The starting design is a 92-residue minibinder that lays its third strand along an edge strand of a HutD/Ves family protein from Burkholderia contaminans. All structures and binding effects described here come from computation rather than measurement.

Target: MSPTLIRSTTLVASPWKNGGGITREVASRENAWRVSIADIDRDGPFSRFDGIDRLLMVFDGTGMTLGDAGVLGKFDVARFPGEAPVTAHLADGPVRVFNLMTYRGAARASVDIVRAPGCWAVAADTALLLCAQGSVKVQAGPTFIALTPLDTLRIDKANPVEIAIEGDGVLVCTSLDTEADS

Starting design: MEELERYIRERVERMLERAGLPPEEVEVTLKEGKNSRGEPTYKVKVILQGQVYLVLYYPPEEVRELLEVAFRLFERVVEGLRREEEERRRRQ

Every target residue named here is numbered above 100, so lower numbers belong to the binder. On strand 3, V52, Y53, V55 and Y57 form backbone hydrogen bonds with target R115, C119 and A121. Helix 2 lies against P117, G118 and C119, K43 forms a salt bridge with D112, and the loop carrying S36 and R37 reaches D177. Each trial is compared with the reference, the best design up to that point.

Problem: What does V77->Y + G80->V do in helix 2?

Solution: The variant is expected to be a much weaker binder. V77 rests on target P117 and G118, and G80 grazes P117, but the variant has no reliable docked position. Added bulk may crowd this loop, though neither substitution can be blamed alone.

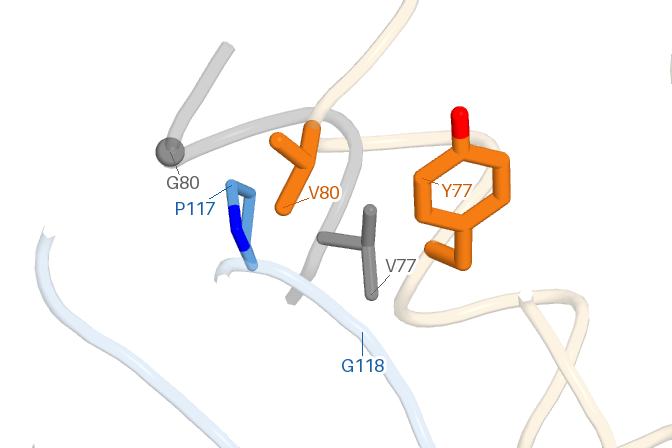
V77->Y + G80->V near target P117 and G118, with old side chains in gray, new ones in orange and target residues in blue. The close-ups each come from a single predicted structure, whose polar contacts are dashed; the text goes by what most predictions agree on, which may be fewer bonds.

Problem: How does Q51->K, on strand 3, fare?

Solution: It ranks lower. Glutamine lies against target R115 and hydrogen-bonds to it, whereas lysine leaves the binder's placement uncertain. A positive charge beside arginine is a plausible cause.

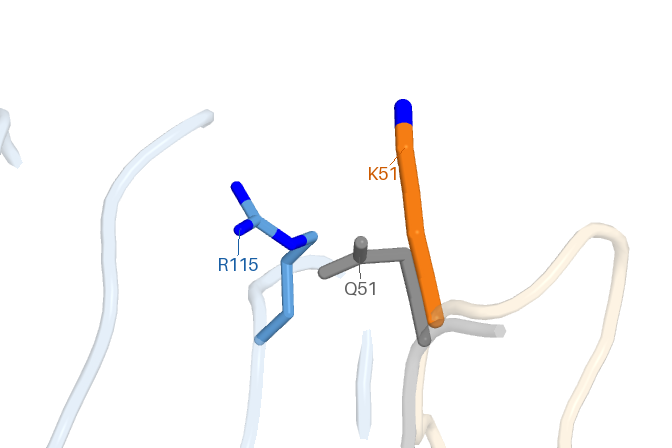
Q51->K beside target R115.

Problem: What follows from Y57->Q, at the other end of strand 3?

Solution: The design is predicted to bind far better and becomes the reference. Tyrosine touches and hydrogen-bonds to target D112. Glutamine gives that up, keeps the backbone bond to A121 and packs against V122. Salt bridges appear from K45 to D112 and from R72 to E162, while S36 and R37 lose some contacts. The slimmer side chain may let the binder settle more favorably.

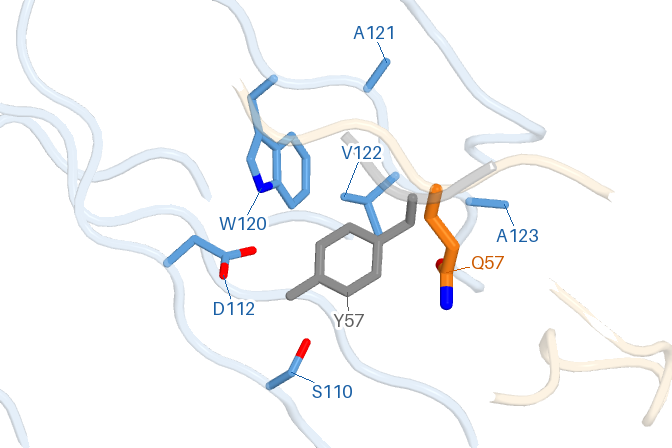
Y57->Q among target D112, W120, A121 and V122.

Problem: What is the effect of L56->M next door?

Solution: It is predicted to be strongly deleterious. Methionine presses on target A121, which leucine only brushes, and V77 gains contact with P117. However, Q57 leaves V122 and the R72 bridge to E162 breaks, suggesting that the longer side chain shifts its neighbors.

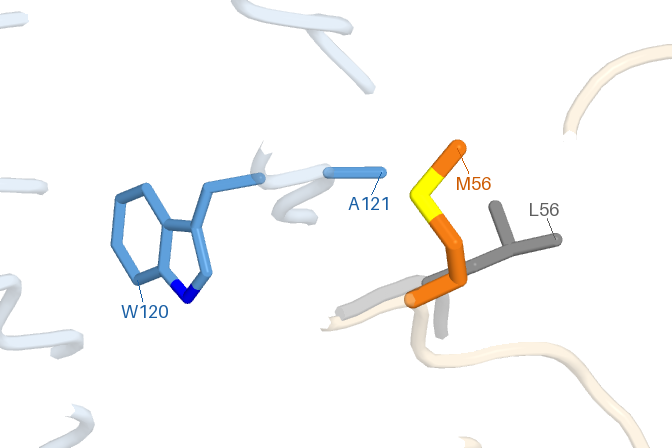
L56->M near target W120 and A121.

Problem: How does V52->T, on strand 3, compare?

Solution: Threonine ranks higher and is carried forward. Both residues make the same backbone bond to target R115, and R76 now touches C119. Threonine keeps valine's strand-friendly branched shape while adding a hydroxyl, but the contacts do not clearly explain the gain.

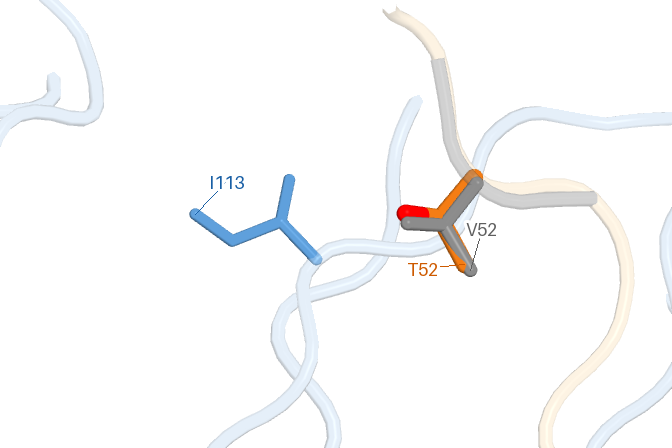
V52->T near target I113.

Problem: What happens with T52->W + E84->I, in strand 3 and helix 2?

Solution: The pair is predicted to bind much worse. Tryptophan keeps the backbone bond to target R115 and adds contact with I113, while isoleucine rests on P117 as glutamate does. Q57 loses V122, and R76 loses C119. Extra hydrophobic surface is no guarantee of a better fit, though the two effects cannot be separated.

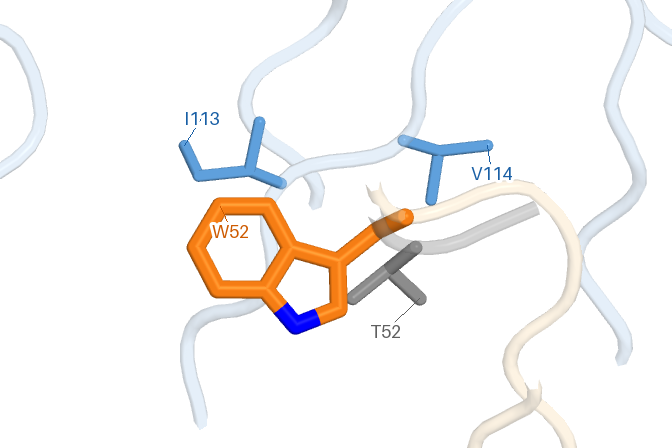
T52->W near target I113 and V114.

Problem: What about T52->L + R76->A, in the same strand and helix?

Solution: This design ranks far lower. Leucine preserves the backbone bond to target R115, but alanine lacks arginine's hydrogen bond to Q139 and its contact with C119. Also gone are the contacts of Y53 with R115, R72 with E162 and E84 with P117. Shortening R76 may loosen the helix's hold, but leucine could contribute too.

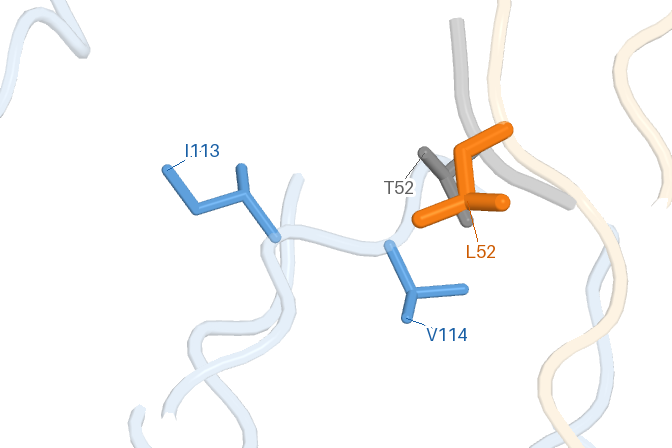
T52->L near target I113 and V114.

Problem: What does the charge reversal E61->K do in the loop after strand 3?

Solution: It is predicted to be neutral, and E61 stays. Neither residue makes lasting contact with the target, which probably explains the indifference. R76 loses its contact with C119 at no evident cost.

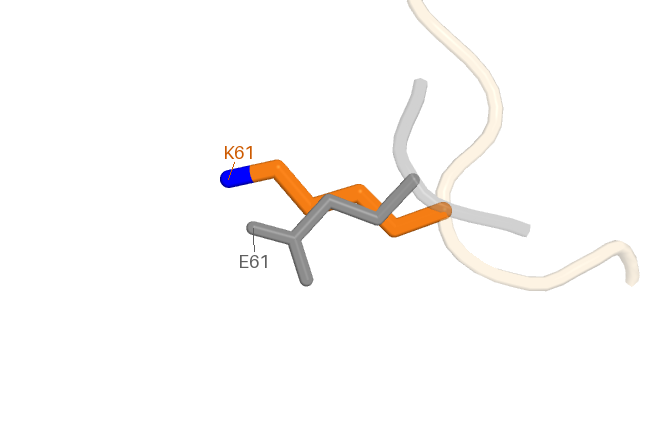
E61->K, with no target residue close enough to draw.

Problem: How does K43->N, on strand 2, affect the design?

Solution: A much weaker binder is expected. Lysine forms a salt bridge with target D112, while the shorter, uncharged asparagine makes no stable contact. R76 gains a bridge to E166, but Y53 loses P117, and both R72 and L73 lose E162. The charge pair seems to help position the wider interface.

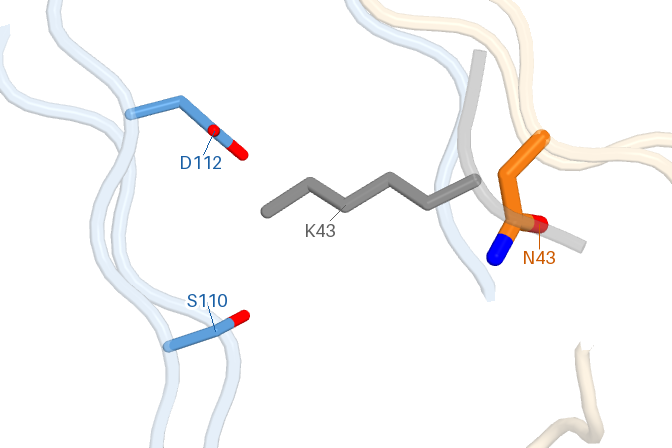
K43->N near target S110 and D112.

Problem: What comes of V77->D in helix 2?

Solution: The substitution is predicted to be highly deleterious. Valine sits against target G118, and with aspartate no dependable binding arrangement emerges. Burying a charge there would be costly. Together with the earlier tyrosine variant, this suggests a site suited to a compact nonpolar residue.

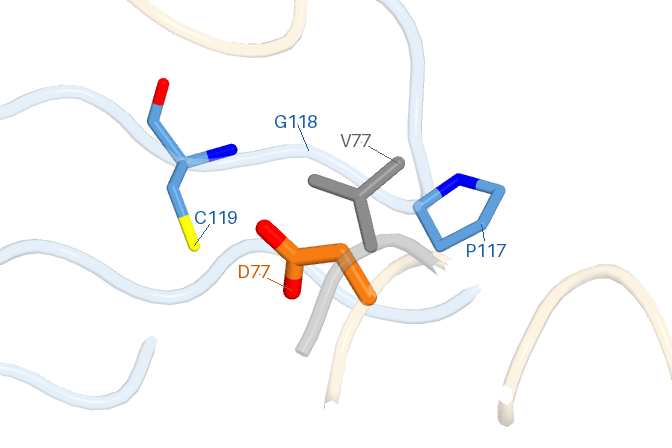
V77->D, laid onto the earlier design's pose, near target P117, G118 and C119.

Problem: What does Y7->E + L30->V do in helix 1 and strand 1?

Solution: The design is expected to be a stronger binder, and both substitutions enter the reference. Neither position holds onto the target before or after. R76 trades its contact with C119 for a salt bridge to E166. An indirect effect through the binder's fold is possible, but the cause is unclear, as is each substitution's share.

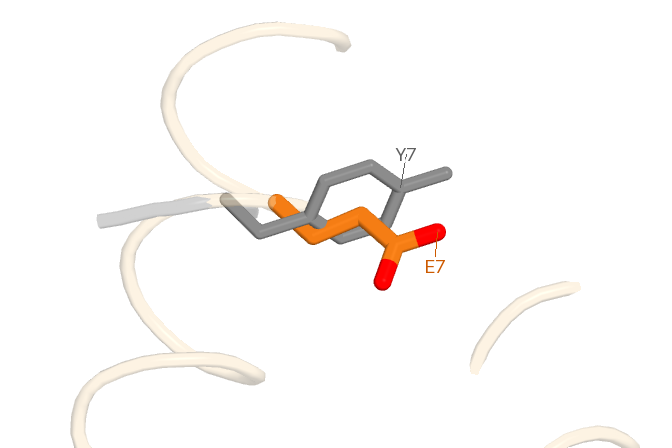
Y7->E, with no target residue close enough to draw.

Problem: How does Q51->F fare on strand 3?

Solution: Phenylalanine ranks much lower, although it lies against target R115 as glutamine does. K34 loses its backbone bond to R108, Q57 its backbone bond to A123, and Y58 its contact with P160. New contacts from S36 to D177 and K45 to D112 apparently cannot compensate. With lysine also unfavorable, this site seems to prefer a neutral polar side chain.

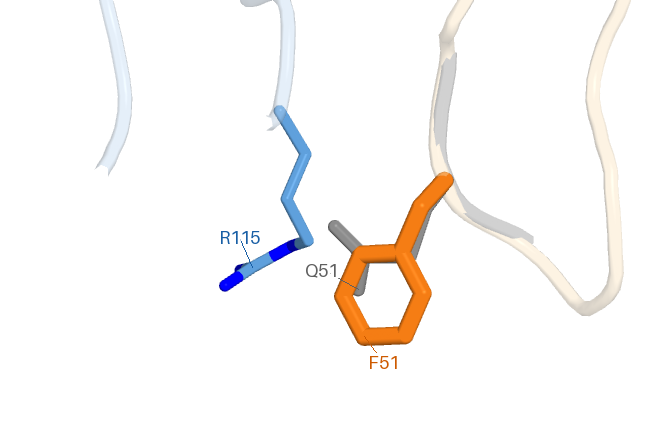
Q51->F beside target R115.

Problem: What is the result of V55->F in the middle of strand 3?

Solution: The variant is predicted to bind far worse. Valine nestles against target D112 and W120 while its backbone bonds to C119 and A121. With phenylalanine, the binder finds no convincing position, probably because the ring is too large for the paired strands to accommodate.

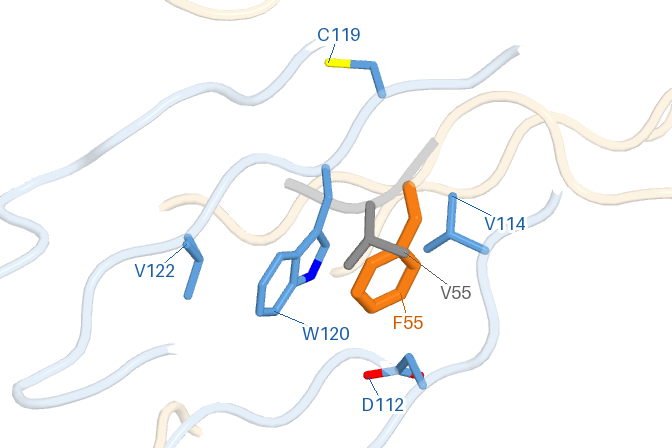
V55->F among target D112, V114, C119, W120 and V122.

Problem: What does R72->K do in helix 2?

Solution: A weaker binder is expected. Lysine retains the salt bridge to target E162, and contacts even appear from S36 to D177 and K45 to D112. The contacts leave the decline unexplained, although arginine's broad guanidinium group may hold a carboxylate better.

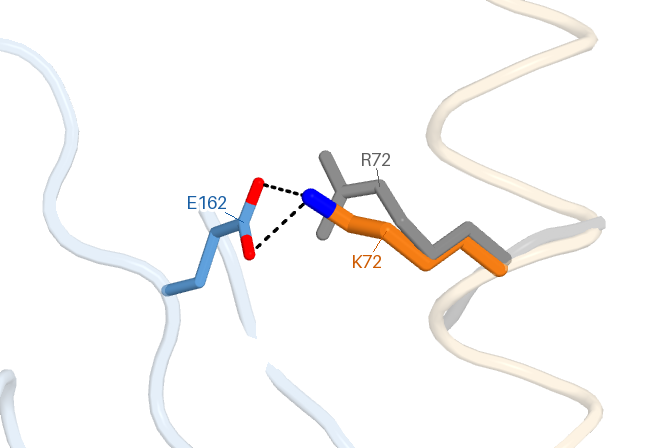
R72->K beside target E162.

Problem: How does the loop substitution S36->H compare?

Solution: It ranks about the same, so serine remains. Serine only skims target R108, D177, T178 and A180, whereas histidine hydrogen-bonds to D125 and packs against D125 and D177. Contacts in this peripheral loop may gain little over contacts with water.

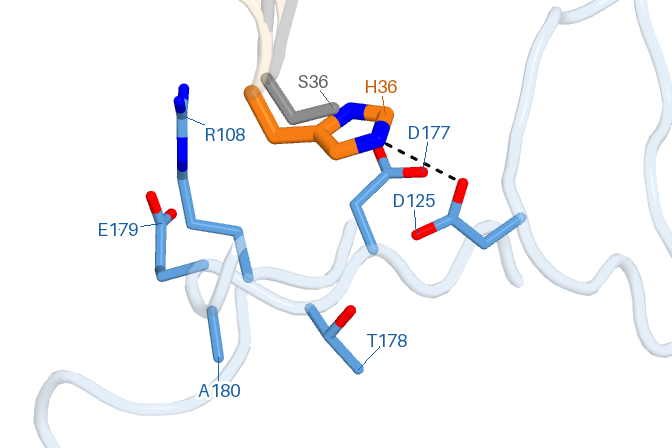
S36->H near target R108, D125 and D177.

Problem: What happens with Y53->L on strand 3?

Solution: Leucine is predicted to be severely deleterious. Tyrosine lies against target R115 and P117 while its backbone bonds to C119, and without it the docking becomes uncertain. A flat aromatic ring probably covers arginine and proline in a way leucine cannot.

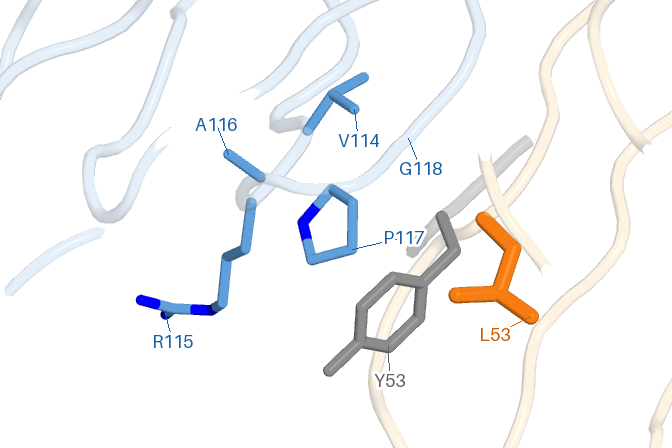
Y53->L near target R115, A116 and P117.

The best design overall carries Y7->E + L30->V + V52->T + Y57->Q. It is predicted to bind far better than the start, with a confidently modelled interface.

Final design: MEELEREIRERVERMLERAGLPPEEVEVTVKEGKNSRGEPTYKVKVILQGQTYLVLQYPPEEVRELLEVAFRLFERVVEGLRREEEERRRRQ

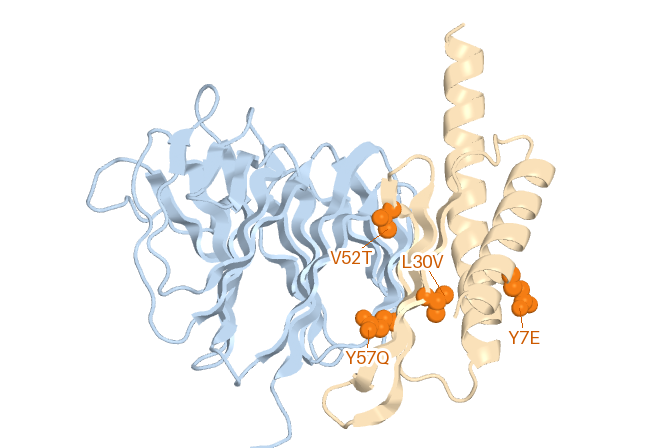
The whole final complex, with the target in pale blue, the binder in pale orange and side chains that differ from the start as orange spheres.

For this target, the predictions favor a binder strand that pairs its backbone with R115, C119, A121 and A123. Along that strand they favor glutamine at 51, threonine at 52, an aromatic tyrosine at 53 against R115 and P117, a compact valine at 55 against W120, leucine at 56, and glutamine at 57 beside V122.

Around it, they favor positive charges facing the target's acids: lysine at 43 for D112, arginine at 72 for E162, and probably arginine at 76 for Q139 and E166. A small nonpolar residue suits position 77 against G118, while L73, L81 and E84 complete the helix's cover over C119 and P117.

The predictions argue against bulk at 55, a positive charge or aromatic ring at 51, and a negative charge or, less certainly, added bulk at 77. Positions 36 and 61 tolerate the substitutions tried, and an added contact appears to be worth little if it disturbs the strand pairing or the salt bridges around it.